# Designing a minibinder for a Roadblock/LAMTOR2 domain protein

The target was a Roadblock/LAMTOR2 domain-containing protein from a Myxococcales bacterium.

Target sequence: MTTHDRRQHRSDDPLVALHYQLATARARENLDAMVLADGSGIVVAGAGSWAVCEEIAAYAPLLAESDPAPVSTRISELRDAVLVQPLAYSDGPVFLCARGEASHAAIASTAEGIVRILRAA

Starting minibinder: SIDKELVRNNSGGPLALYKNGDITHEQLIQKVKDQIESVKNGSLFTDKQKKFMIDRFEKLLKKIQ

Predicted starting complex, target first:
Amino acid sequence: MTTHDRRQHRSDDPLVALHYQLATARARENLDAMVLADGSGIVVAGAGSWAVCEEIAAYAPLLAESDPAPVSTRISELRDAVLVQPLAYSDGPVFLCARGEASHAAIASTAEGIVRILRAA
Amino acid sequence: SIDKELVRNNSGGPLALYKNGDITHEQLIQKVKDQIESVKNGSLFTDKQKKFMIDRFEKLLKKIQ
């Protein structure tokens, strides 16, 4: 592989680049799922089973809220299992989500890659 | 009522919220409508991807109304 083969990611469909970032991070960190969700709870890109990605994305706006109000059993379970990192994007909020034992450093590194892709789109 | 058949055949994200009791039926309908609008206005999806997603969401919306 050449030292300059990054061209394929910049010339490719942004969604393909997002999926690659998430799949790479999921495999590297041995996670159950890694998902980029939009503010309406749609899966923008994901790695892991689609059903798992859809549930995580649907809950992501709720999981990102800091409201201390009583929560359902499922919300409590997901807060224990899923790390959510809100990211700024020109079209509105997006949420980087990781299910499994993801480190903060792994999430931050993935977030940097996601932001670069979103800024170039 | 929205029964097991609807949930089984349309197990997307909004249905998971509803099945788990975290949103009401009215909230489910509104959330699906909001997702359709988000797809229409999104900049990251191609026209083919938008059409596929909207068609699926519209079929779900018809079944739950």

All structures and effects on binding described here were computed, not measured.

## Around the target's Ala58 and Tyr59

With the starting design as the baseline, the first variant carried G13Y, in a binder loop where Gly13 grazed the target's Glu54 and Ala58. The change was predicted to weaken binding greatly. Tyr13 did rest against Ala58, but glycine allows backbone shapes that other residues adopt poorly, and the loop may have needed that freedom.

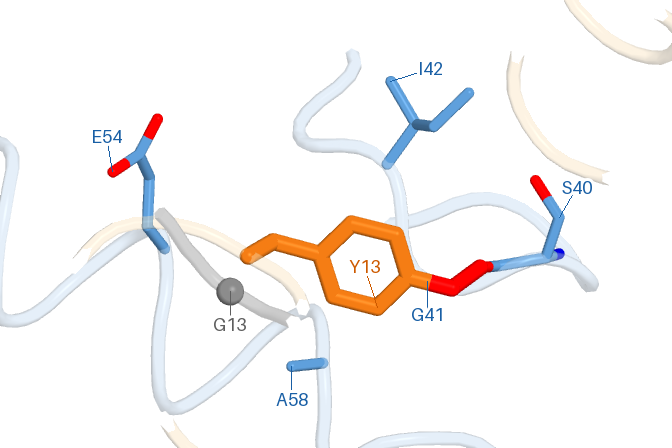
G13Y, with the old residue in gray, the new one in orange and target residues, including Glu54 and Ala58, in blue. Each close-up shows one of several predicted models, with close polar atoms joined by dashes; only those that persist from model to model count as bonds in the text.

N20D altered the binder's second helix, where Asn20 hydrogen-bonded to the target's Glu55 and Tyr59 and lay against its Arg74. This variant was expected to be a far weaker binder. It could not be placed reliably on the target, so its contacts were unknown. Aspartate has nearly the shape of asparagine, but it probably removed a hydrogen-bond donor and set a negative charge against Glu55.

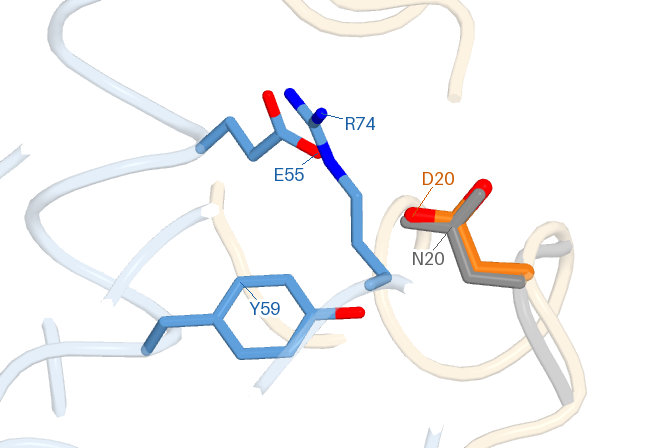
N20D overlaid on the baseline pose, with the target's Glu55, Tyr59 and Arg74.

On the same helix, L17F replaced a leucine that sat against the target's Ala58 and Tyr59. Predicted binding weakened sharply, and no dependable model of the complex emerged. The larger, rigid ring may not have fitted the space that leucine occupied.

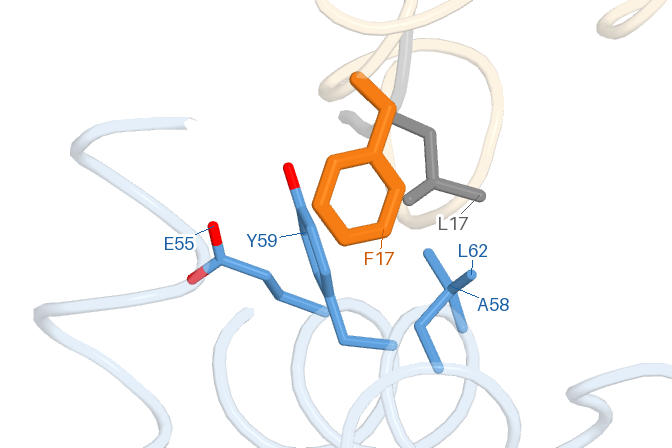
L17F overlaid on the baseline pose, with the target's Glu55, Ala58, Tyr59 and Leu62.

L17V put a smaller side chain at that same contact. Binding was predicted to stay about the same, and the baseline kept its leucine. Val17 still reached the target's Ala58 and Tyr59, suggesting that a modest aliphatic group was enough to cover this patch.

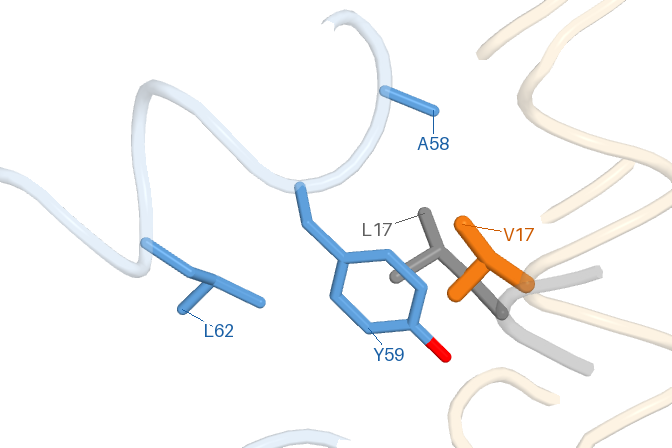
L17V beside the target's Ala58, Tyr59 and Leu62.

Back in the preceding binder loop, P14F replaced a proline that only brushed the target's Ala58. The variant was expected to be a weaker binder, even though Phe14 made contact with the target's Gly41 and Ala58. Proline restricts the backbone, and its help in shaping the loop may have been worth more than the added contact.

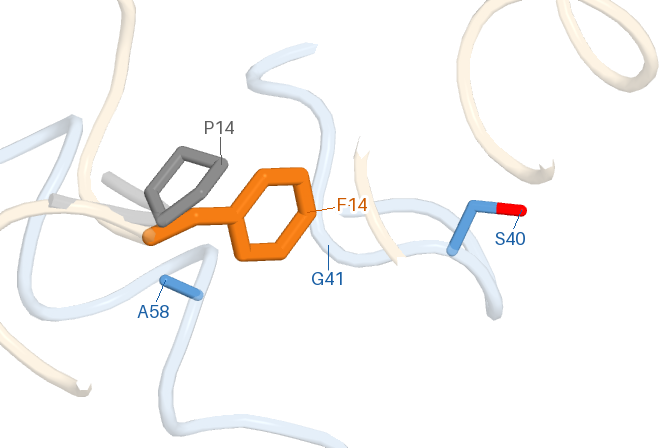
P14F with the target's Ser40, Gly41 and Ala58.

## Near the target's Leu15 and Trp50

F45Y added a hydroxyl to the binder's Phe45, a loop residue resting on the target's Leu15. This change was predicted to strengthen binding, and the variant became the baseline. Tyr45 kept the Leu15 contact and showed no new hydrogen bond to the target, so the contacts did not explain the gain. A polar tip may simply have suited a partly exposed ring.

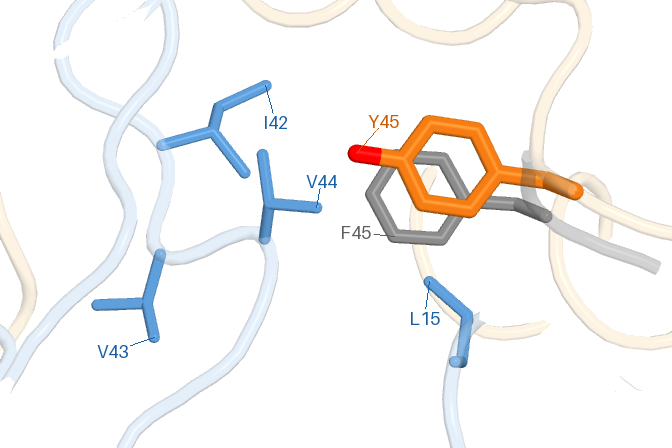
F45Y with the target's Leu15, Ile42, Val43 and Val44.

In the binder's first helix, N9Y replaced an asparagine that had no consistent contact with the target. The result was expected to be a stronger binder, and the baseline now carried both N9Y and F45Y. Tyr9 nestled against the target's Val43, Gly46, Trp50 and Cys53 and hydrogen-bonded to the backbone of its Gly46 and Gly48.

Tyrosine probably suited this site because its ring could cover nonpolar surface while its hydroxyl reached backbone groups. Elsewhere on the helix, the binder's Ile2 gained contact with the target's Leu15 and Val16, although the binder's Asp3 also came close to the like-charged Asp13 of the target.

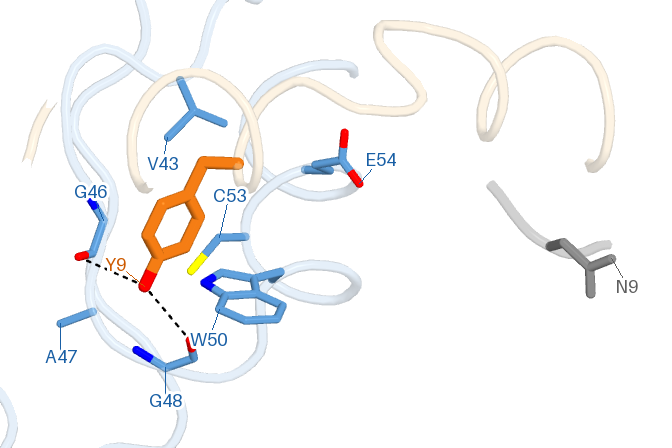
N9Y, with the earlier binder overlaid on the new pose, among the target's Val43, Gly46, Gly48, Trp50 and Cys53.

Next door, N10D changed a binder asparagine that touched the target's Val43 and hydrogen-bonded to its backbone. Binding was predicted to weaken. Asp10 instead lay against the target's Trp50 and hydrogen-bonded to it, close to the negative charge of the target's Glu54. The binder's Tyr9 lost its bond to the target's Gly46, and other contacts were reshuffled around the target's Leu15 and Val16. Charge repulsion and the lost backbone bonds likely outweighed the new interactions.

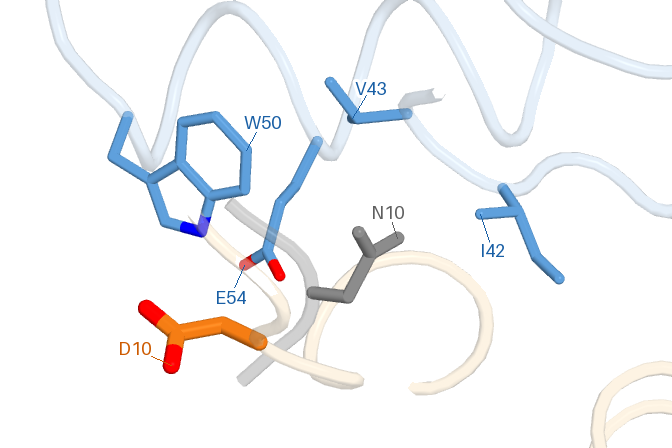
N10D with the target's Ile42, Val43, Trp50 and Glu54.

R8I replaced the binder's Arg8, which lay against the target's Trp50 from the first helix. This variant was expected to bind more weakly. Ile8 found no lasting partner, and the binder's Ile2 and Leu6 came off the target's Leu15, while its Tyr9 left the target's Val43. Arginine can stretch across an aromatic ring, and the shorter, branched isoleucine probably lacked that reach.

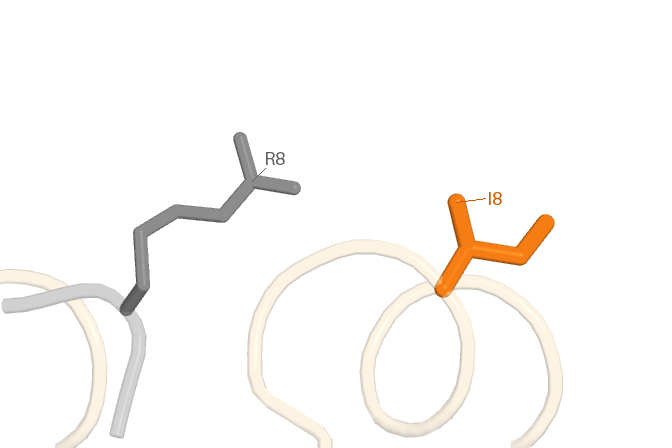
R8I, with the baseline overlaid on the variant's pose and no target residue near enough to be drawn.

## The binder loops flanking the second helix

D22M changed a binder loop aspartate that hydrogen-bonded to the target's Tyr59 and Ser72 and pressed against its Tyr59 and Ile75. The change was predicted to weaken binding severely, and it left the binder's position uncertain. Methionine is a poor substitute for a carboxylate as a partner for hydroxyl groups, so lost hydrogen bonds were the likely cause.

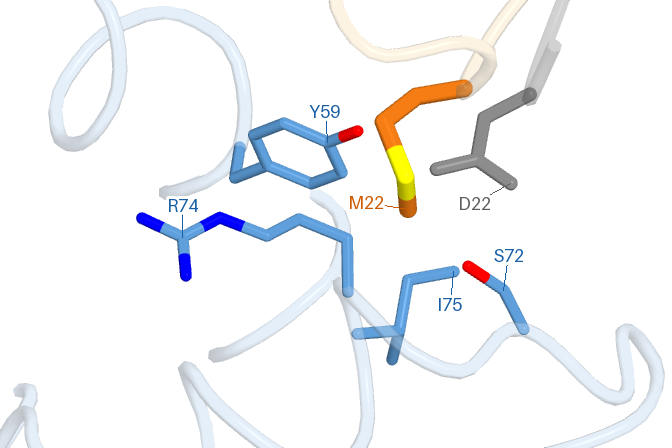
D22M overlaid on the baseline pose, with the target's Tyr59, Ser72, Arg74 and Ile75.

P14I revisited the binder proline that skimmed the target's Ala58. Weaker binding was predicted. Ile14 made equally faint contact with Ala58. Farther off, the binder's Ile2 lost the target's Leu15 and Val16, while its Leu44 picked up the target's Tyr89. Since both an aromatic and an aliphatic replacement fell short, proline's value probably lay in its backbone geometry.

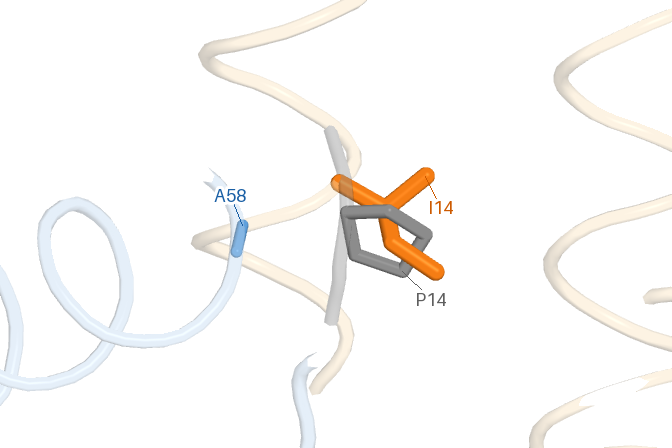
P14I beside the target's Ala58.

## The binder's middle helices

In the third helix, S38D replaced the binder's Ser38, which hydrogen-bonded to the target's Asp38. The variant was expected to be a much weaker binder. The new aspartate touched and hydrogen-bonded to the target's Ser40, but sat close to the target's Asp38, and the binder's Met53 lost contact with the target's Ile42. A favorable hydrogen bond had apparently become a repulsion between acids.

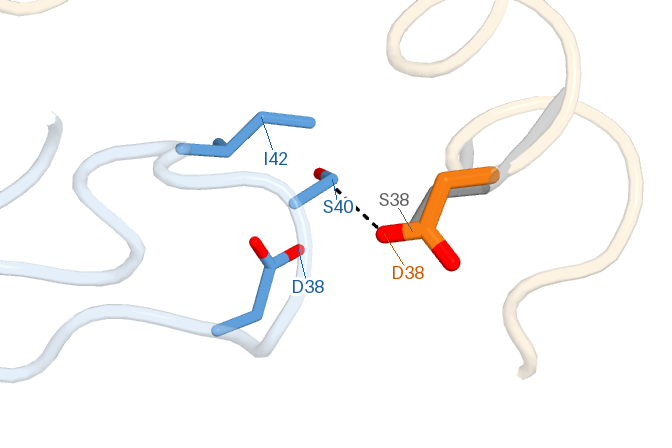
S38D with the target's Asp38, Ser40 and Ile42.

S38Y exchanged the same serine, the partner of the target's Asp38, for a larger residue that also bears a hydroxyl. This too was predicted to weaken binding greatly. Tyr38 leaned on the target's Asp38 and Ser40, but its hydrogen bond went to the backbone of the target's Asp91. Taken together, the two variants suggested a need for a small donor with its hydroxyl at the right distance from the target's Asp38.

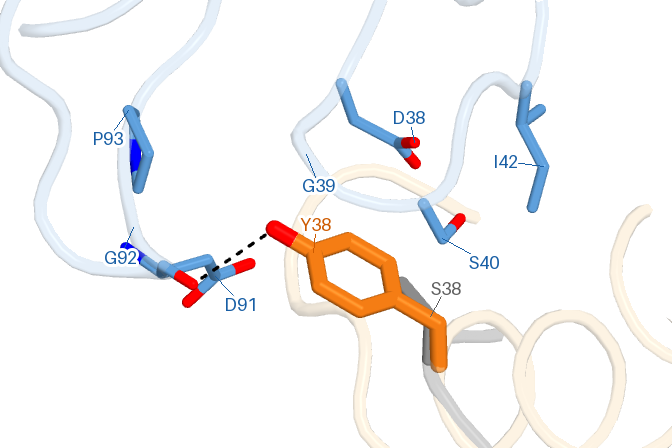
S38Y with target residues including Asp38, Ser40 and Asp91.

L17P put proline into the binder's second helix, in place of the leucine on the target's Ala58 and Tyr59. The prediction was for far weaker binding. Pro17 still touched both residues, and the binder's Leu44 gained the target's Tyr89, but its Ile2 lost the target's Leu15 and Val16. Valine had been tolerated here, so smaller size was an unlikely explanation. Proline lacks the backbone NH used in helical hydrogen bonding and may have distorted the helix.

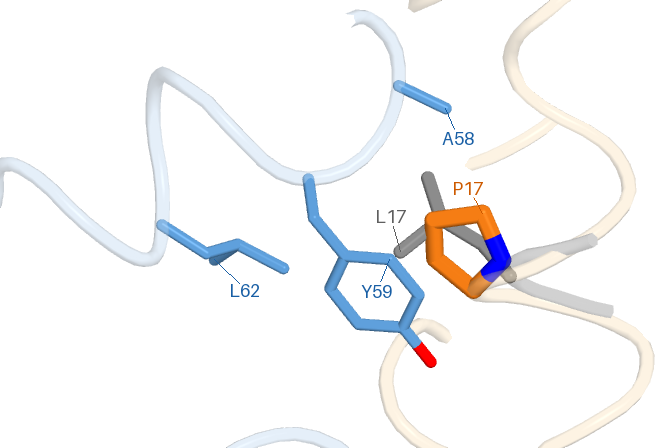
L17P beside the target's Ala58, Tyr59 and Leu62.

## The binder's first and fourth helices

E5Y replaced a glutamate in the binder's first helix that made only glancing contact with the target's Trp50. The change was predicted to weaken binding. Tyr5 reached the target's His19, but the binder's Tyr9 lost its contact with the target's Val43 and its bond to Gly46, and the binder's Ile2 left the target's Leu15. Accommodating the new ring may have nudged the helix away from more useful contacts.

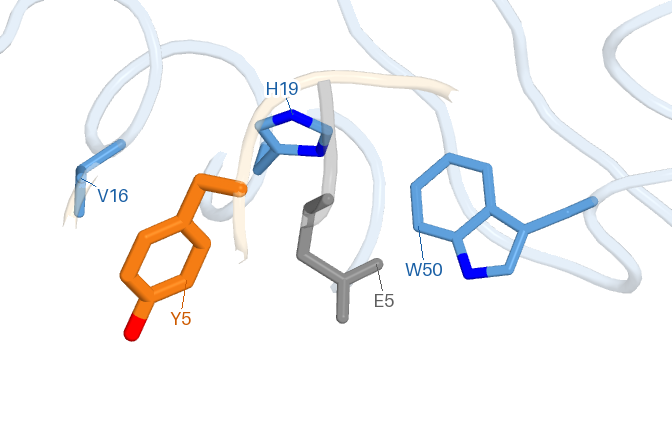
E5Y with the target's Val16, His19 and Trp50.

R8V swapped the binder arginine lying on the target's Trp50 for valine. This variant was expected to be a weaker binder. Like isoleucine before it, Val8 made no stable contact, and the binder's Ile2 slipped off the target's Leu15 and Val16. Both results pointed to a need for length here, though the lower helix propensity of beta-branched residues may also have contributed.

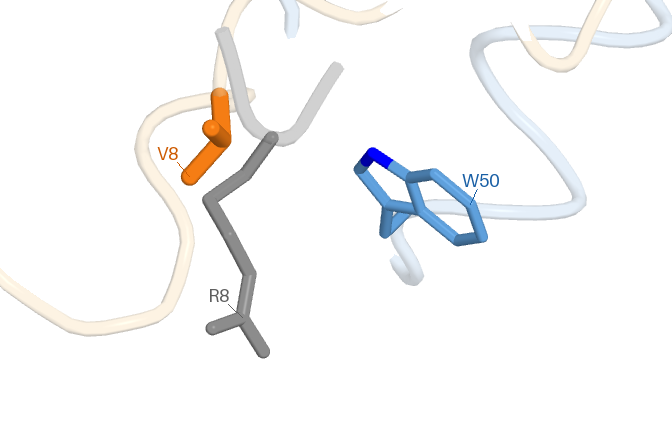
R8V with the target's Trp50.

L6F enlarged the binder's Leu6, a first-helix residue that met the target's Leu15. Modelled binding weakened. Phe6 held no steady contact, the binder's Ile2 lost the target's Val16, and its Arg8 lost the target's Trp50. The ring probably fitted poorly where leucine had sat and disturbed the seating of the helix.

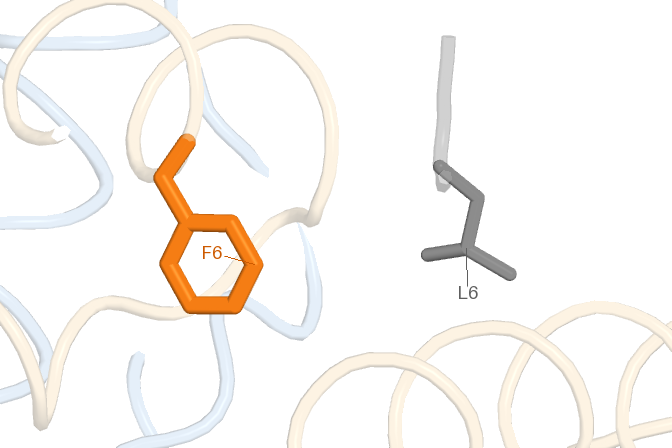
L6F, with the baseline overlaid on the variant's pose and no target residue near enough to be drawn.

In the binder's fourth helix, F57Y added a hydroxyl to a ring that rested on the target's Ile42. It was predicted to weaken binding. Tyr57 kept that contact, but the binder's Leu44 traded the target's Leu15 for Tyr89, and the binder's Gln49 lost a hydrogen bond to the target's Asp13. The local contact did not explain the result, though the hydroxyl may have been costly to bury in nonpolar surroundings.

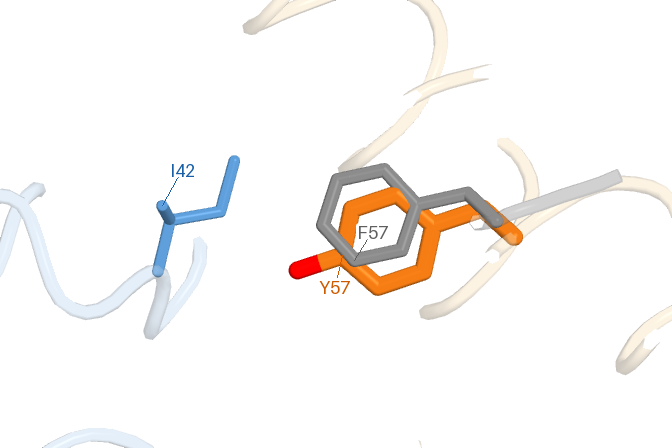
F57Y beside the target's Ile42.

## The interface as a whole

The best design combined F45Y and N9Y, and was expected to be a far stronger binder than the starting design.

Final minibinder: SIDKELVRYNSGGPLALYKNGDITHEQLIQKVKDQIESVKNGSLYTDKQKKFMIDRFEKLLKKIQ

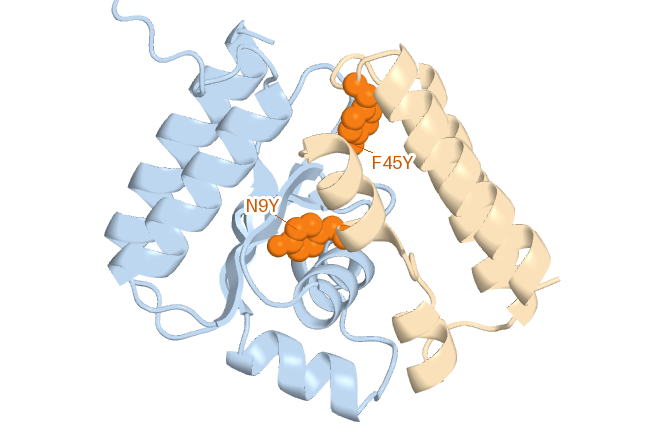
The whole final complex, with the target in pale blue, the binder in pale orange and the side chains changed by N9Y and F45Y as orange spheres.

On the binder's first helix, the predictions favored a tyrosine at position 9, able to pack by the target's Trp50 and hydrogen-bond to the nearby backbone. Around it, they preferred the long Arg8, the neutral amide of Asn10 and the aliphatic Leu6. Among the binder's other rings, tyrosine was preferred at position 45, on the target's Leu15, and phenylalanine at position 57, on the target's Ile42.

The predictions also favored closely matched polar partners: the binder's Asn20 for the target's Glu55 and Tyr59, its Asp22 for the target's Tyr59 and Ser72, and its Ser38 for the target's Asp38. Leucine or valine served at binder position 17, with Gly13 and Pro14 retained in the preceding loop.

The changes to avoid, by these predictions, were acids facing the target's acids (binder positions 10, 20 and 38), a nonpolar replacement at 22, short branched residues at 8, proline at 17, and aromatic rings at 5, 6, 13, 14, 17 or 38. Several of those rings made new contacts with the target and were still predicted to weaken binding.